# Changing a nanobody against an alkylphosphonate utilization protein

The target is an alkylphosphonate utilization protein from Flavobacteriaceae, possibly a single domain of it. None of these binders has been made or assayed, so every structure and outcome is a prediction.

Target: EDDENKVIHRDVNGVILSTGDSVVLIKDLKVKGSSMVAKQGTSVRNIRLDHENAEYIEGRVDGQTIVIITQYVKKI

Starting nanobody: QVKLEESGGGLVQAGGSLRLSCAASERTSSIYAMAWFRQAPGAEREFVAVIRWSGGSTYYADSVKGRFTISRDNAKVTVYLQMNNLKREDTAVYFCAVITGVGLTNLRGGGDYWGQGTQVTVSS

Folding the sequences together gives this model.
Amino acid sequence: EDDENKVIHRDVNGVILSTGDSVVLIKDLKVKGSSMVAKQGTSVRNIRLDHENAEYIEGRVDGQTIVIITQYVKKI
Amino acid sequence: QVKLEESGGGLVQAGGSLRLSCAASERTSSIYAMAWFRQAPGAEREFVAVIRWSGGSTYYADSVKGRFTISRDNAKVTVYLQMNNLKREDTAVYFCAVITGVGLTNLRGGGDYWGQGTQVTVSS
């Protein structure tokens, strides 16, 4: 049996996320370390997965690398 | 509530090396990443390096790649910055930061807790 600690990232609807996917924010969210408030519907491109934490992904928004909780995104 | 203590700064000749340390207090509830930033006189604070606490993956500013190495000791809740081949342009106050992962955070601009800074001066 596979005993690895592989994590699977899922969007708010349970859809599996992969590195390189694009997602959209499902609500308005403030971004720490930036003056940006990311609006609902904002595209987050070229996501990367936190291979040890299923709740977190990283993605690019307006030239910034943002750490995001997957429950806030929907795969497009 | 989280207290960050930097150490290891000082005066060093160009081409030299220094190792910075930053220890976080026991009251840190969780850590997503720890980072180093620096601020030269008259300049904005700039990103230097970040290390993700789980897994230890790193990212560096282009200006320090190949010369600086960030590392961590999870048991001591401590991050290090090994600075080699130092240049006059590296002169700055170096700040340690903690990223907790609560909310959305700019990985290269964010910090929930900050140290007081340690001075690094590189002379010719």

Positions are numbered sequentially along each chain, without an antibody numbering scheme.

The starting binder leans on its CDR3 loop. L104 through L107 form backbone hydrogen bonds with a target strand (T65, V67) and a neighboring target loop (K32), and the binder's D112 makes a salt bridge with that same lysine. From CDR1 and CDR2, the binder's Y32 and R52 reach target E58. Each candidate is made from the best design so far and compared with it.

## Candidate 1

Two CDR3 changes come together: G to Y at position 101 and L to A at position 104. The glycine grazes target Y56, while the leucine rests against target L29, V31, I66, I68 and Y72.

The pair is predicted to bind worse. No reliable placement emerges, and neither change can be blamed alone.

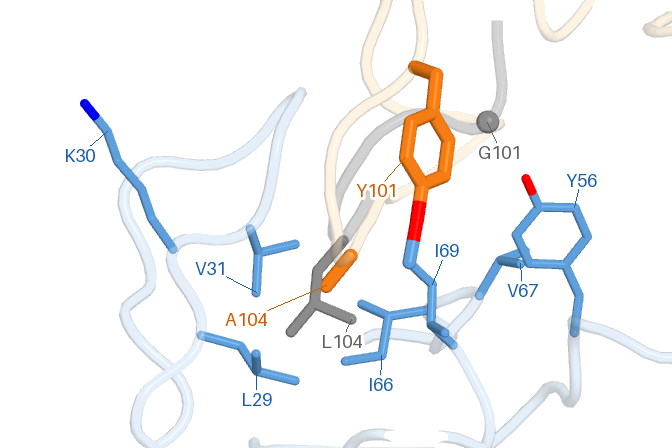
G101Y and L104A near target L29, V31, Y56 and I66, with old side chains gray, new ones orange and target residues blue. In every panel, a dashed line is a polar contact in that particular model; the text follows the consensus of the predictions, so the two can differ.

## Candidate 2

The change is N to M at position 106. The asparagine hydrogen-bonds to target Q64 and lies against target G33.

Predicted binding is far worse, and the binder's position becomes uncertain. Methionine is longer and cannot replace that polar contact, which may explain the loss.

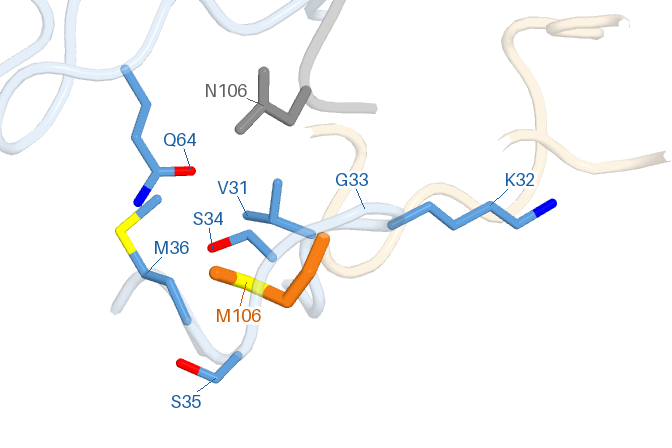
N106M, overlaid on the earlier pose, near target K32, G33 and Q64.

## Candidate 3

D to N at position 112 alters the salt-bridge partner of target K32.

This candidate is predicted to bind worse, with no dependable pose. Asparagine keeps the shape but drops the charge, suggesting that the charge matters.

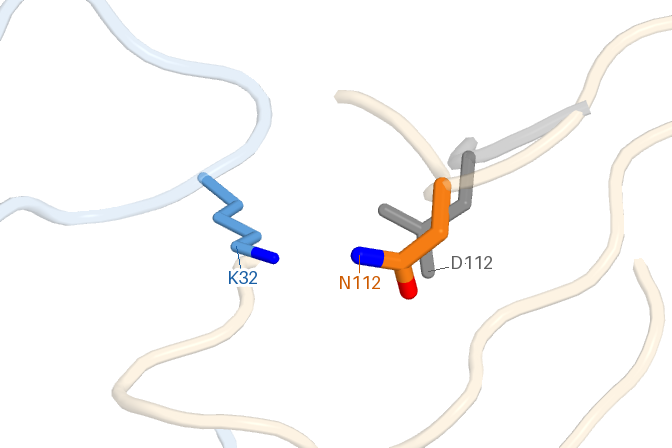
D112N beside target K32.

## Candidate 4

Next is G to L at position 101, where the glycine sits at the fringe of target Y56.

The model predicts worse binding and cannot place the binder securely. With the binder's Y32 already against Y56, there may be little room for another large side chain.

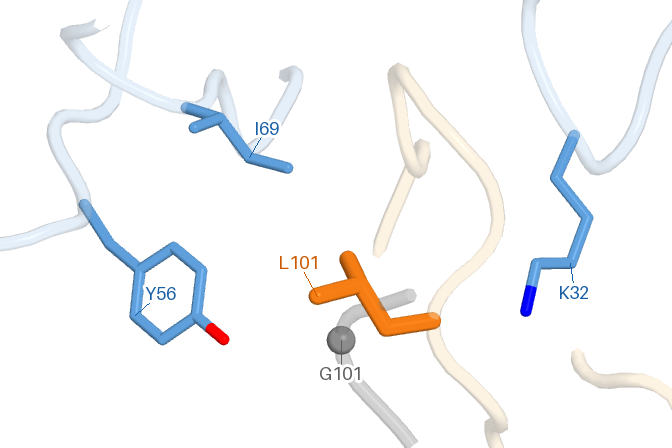
G101L near target K32, Y56 and I69.

## Candidate 5

L to F at position 104 puts a ring where leucine meets the hydrophobic patch around target V31 and I68.

It is predicted to bind worse, and its pose is unresolved. Phenylalanine is hydrophobic too, so bulk or shape is the likelier problem.

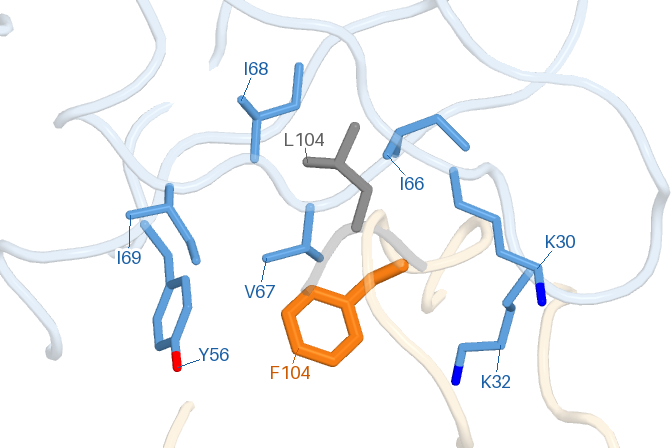
L104F near target K30, I66 and I68.

## Candidate 6

This candidate combines Y to F at position 32 with L to D at position 104. The tyrosine contacts target Y56 and V67 and hydrogen-bonds to target E58; the leucine occupies the hydrophobic patch.

Together they are predicted to bind worse, without a trustworthy structure. Burying a charge among hydrophobic residues is plausibly costly, though the two effects cannot be separated.

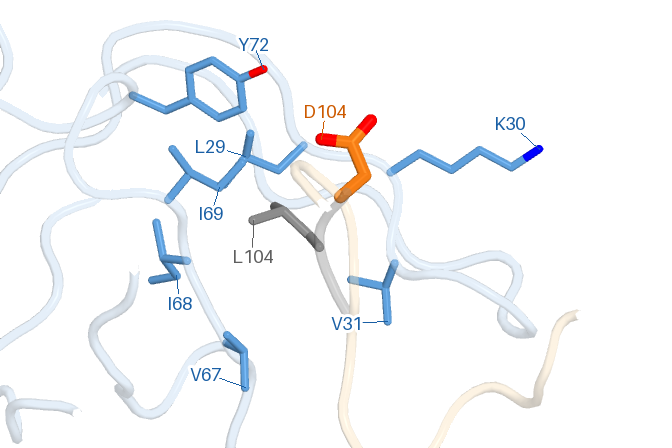
L104D near target L29, V31, I68 and Y72.

## Candidate 7

Y to R at position 32 replaces the CDR1 ring that lies on target Y56 and V67.

Worse binding is predicted, and no clear pose forms. Although target E58 offers an opposite charge, arginine may suit the nonpolar surface beside it poorly.

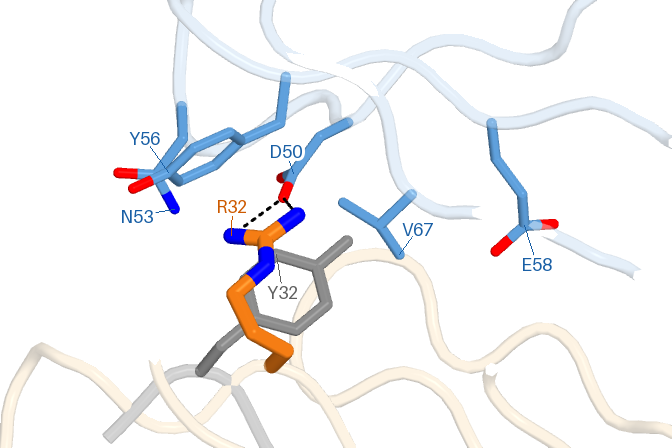
Y32R near target Y56, E58 and V67.

## Candidate 8

The changes are Y to L at position 32 and L to A at position 104. They replace the ring on target Y56 and V67 and the leucine in the hydrophobic patch.

This design is predicted to bind far better and becomes the best design so far, carrying both changes forward. L32 still contacts target Y56 and V67, without the hydrogen bond to E58. A104 keeps target L29 and V31 and the backbone bond to K32. In CDR2, Y59 now hydrogen-bonds to target E58, and R52 gains a salt bridge with target D50, while a few packing contacts elsewhere disappear. Smaller side chains may let the binder settle differently, but this comparison cannot divide the credit.

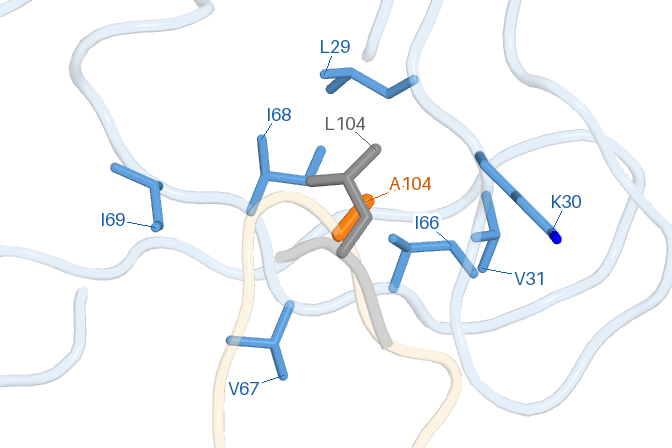
L104A near target L29, V31, I66 and I68.

## Candidate 9

G to S at position 109 adds a side chain where CDR3 just brushes target G33.

The result is predicted to bind worse, even though serine packs against G33 and hydrogen-bonds to its backbone. The contacts do not explain this; perhaps the loop needs glycine's flexibility.

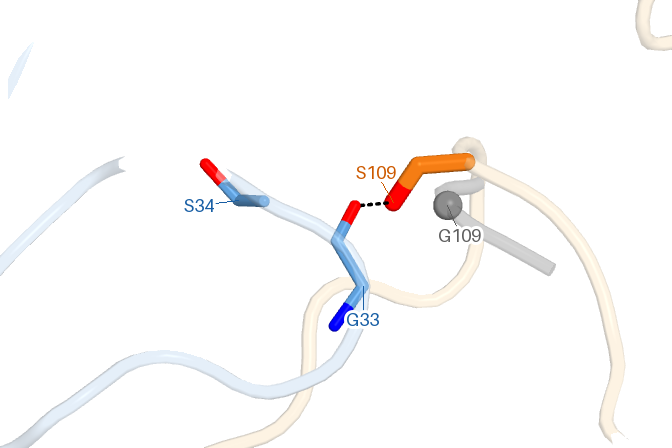
G109S beside target G33 and S34.

## Candidate 10

A to W at position 104 comes with G to T at position 109. The alanine touches target L29 and V31, and the glycine skims target G33.

Binding is predicted to be far worse, with no credible placement. Added bulk at either site could be responsible.

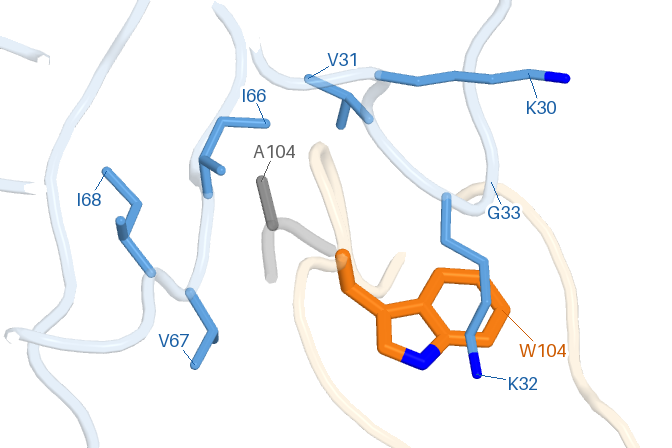
A104W, overlaid on the earlier pose, near target V31, K32 and I66.

## Candidate 11

G to Y at position 101 returns, this time alone. The glycine makes only glancing contact with target K32 and Y56.

The candidate is predicted to bind better, and Y101 is kept. It hydrogen-bonds to target D50 and packs against target D50, N53 and Y56, while the binder's L32 loses contact with Y56. This design differs from candidate 1 only in having leucine at position 32, which suggests that tyrosines at 32 and 101 compete for the same space.

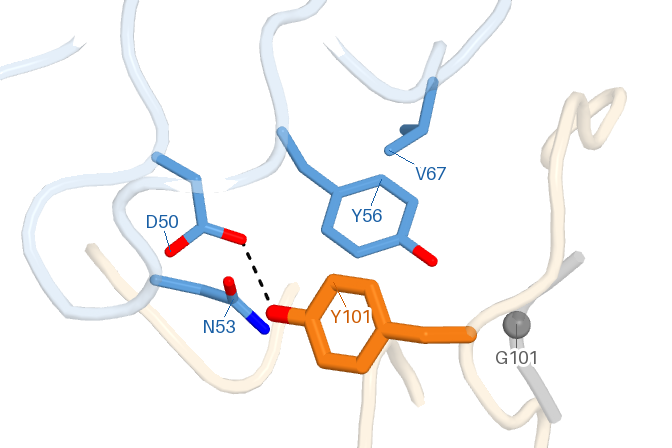
G101Y near target D50, N53, Y56 and V67.

## Candidate 12

L to Q at position 107 replaces a side chain lying across target T65 and V67.

The prediction is far worse binding and an uncertain pose. A polar amide probably covers this strand surface less well than leucine.

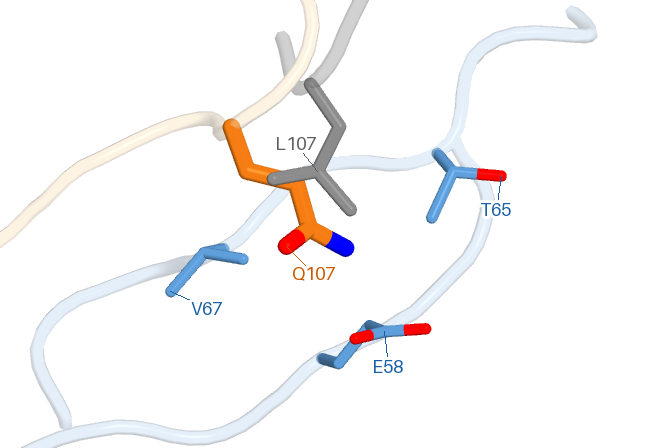
L107Q, overlaid on the earlier pose, near target E58, T65 and V67.

## Candidate 13

Now comes N to R at position 106. The asparagine sits among target S34, Q64 and I66, hydrogen-bonded to Q64.

This is predicted to bind far worse, and the complex is poorly defined. Arginine can donate hydrogen bonds, but like methionine it may be too long here.

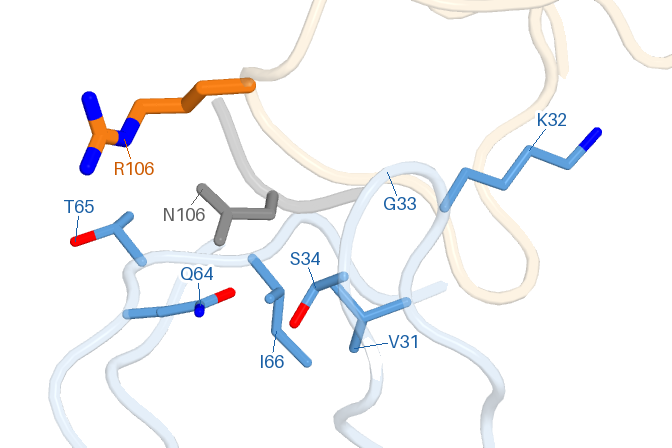
N106R near target S34, Q64 and I66.

## Candidate 14

A to L at position 104 restores the original residue where alanine meets target L29 and V31.

The reversal is predicted to bind far worse, leaving no convincing pose. It isolates position 104: alongside the binder's L32 and Y101, alanine is favored, probably because leucine crowds this arrangement.

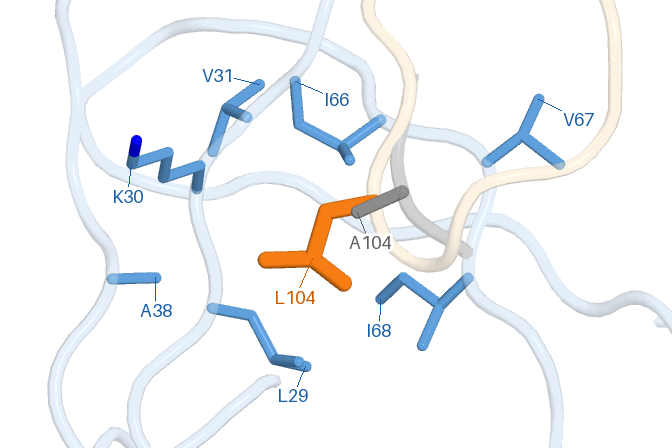
A104L near target L29, V31, I66 and I68.

## Candidate 15

V to A at position 102 trims a CDR3 residue that rests on target K32 and hydrogen-bonds through its backbone to target Y56.

The model predicts better binding, so A102 is carried forward. Alanine still touches K32 but loses the bond to Y56. The binder's T100 gains a hydrogen bond to target K32, and Y101 reaches target V67. Less bulk may let these neighbors fit more closely.

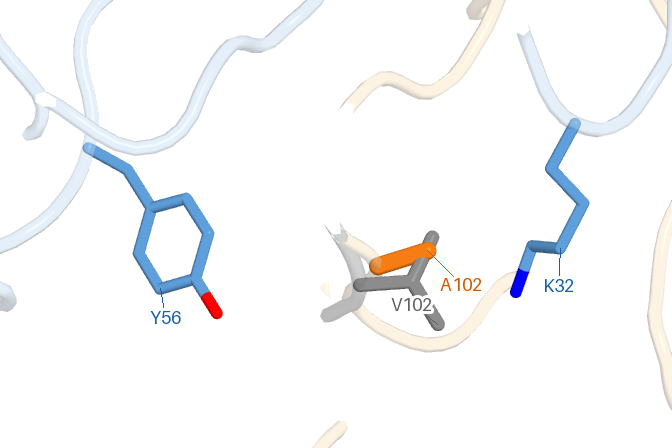
V102A near target K32 and Y56.

## Candidate 16

N to S at position 106 shortens the residue that bonds to target Q64 and packs against Q64 and I66.

It is predicted to bind about the same, and asparagine stays. Serine loses the packing but preserves the hydrogen bonds to target Q64 and the K32 backbone. A short polar side chain appears sufficient.

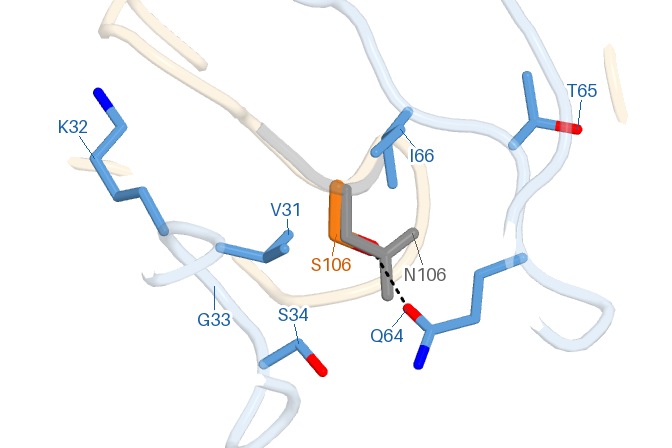
N106S near target K32, Q64 and I66.

## Candidate 17

In CDR2, the change is S to K at position 54. The serine hydrogen-bonds to target D50 and the backbone of target E52.

Despite these acidic neighbors, the candidate is predicted to bind far worse. Lysine touches E52 but loses both bonds, and the binder's Y101 and L107 each give up some packing. Close-range hydrogen bonding seems more useful here than opposite charge.

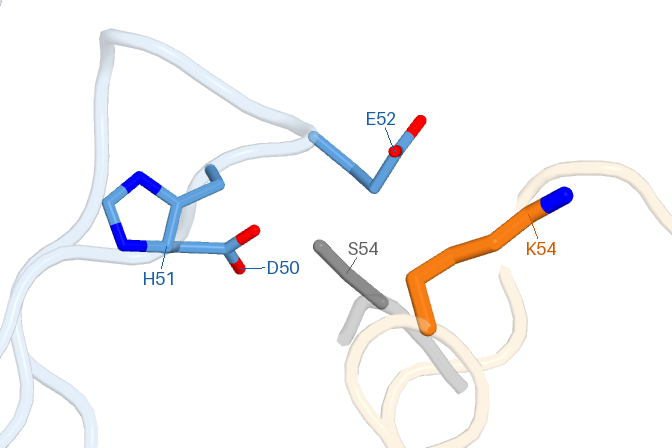
S54K near target D50, H51 and E52.

## Candidate 18

G to R at position 55 replaces a CDR2 glycine that lightly touches target E52.

Worse binding is predicted. Arginine packs against and hydrogen-bonds to target H51, but it approaches positively charged target R48, and the binder's S54 loses its bond to the target E52 backbone. Repulsion and local disturbance may outweigh the gain.

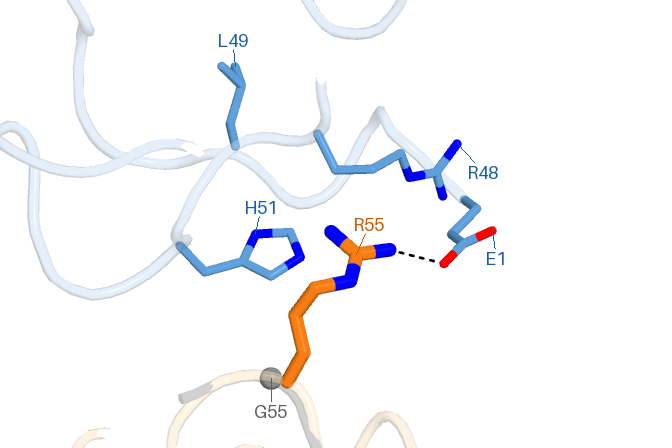
G55R near target R48 and H51.

## The final design

Candidate 15 is the best overall. It carries L32, Y101, A102 and A104, has a confidently modelled interface, and is predicted to bind far better than the start.

Final sequence: QVKLEESGGGLVQAGGSLRLSCAASERTSSILAMAWFRQAPGAEREFVAVIRWSGGSTYYADSVKGRFTISRDNAKVTVYLQMNNLKREDTAVYFCAVITYAGATNLRGGGDYWGQGTQVTVSS

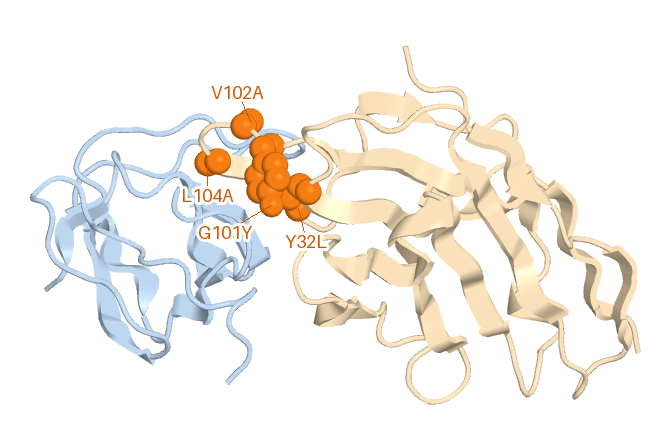
The final complex, with the target pale blue, the binder pale orange and side chains that differ from the start shown as orange spheres.

## What this target wants

The predictions favor a CDR3 whose backbone, from position 103 to 107, hydrogen-bonds to target K32, T65, V67 and I69. Its side chains do best as alanine at 102 and 104, short and polar at 106, and leucine at 107, with a negative charge at 112 facing target K32. Tyrosine at 101 suits target D50, N53 and Y56 when binder position 32 is leucine. In CDR2, R52 and Y59 engage target E58, while R52 and S54 hold target D50.

The predictions disfavor bulk at binder position 104, long side chains at 106, a polar replacement at 107, lysine at 54 and tyrosines at both 32 and 101. Glycine remains preferred at 55 and 109, where added contacts bring worse predicted binding.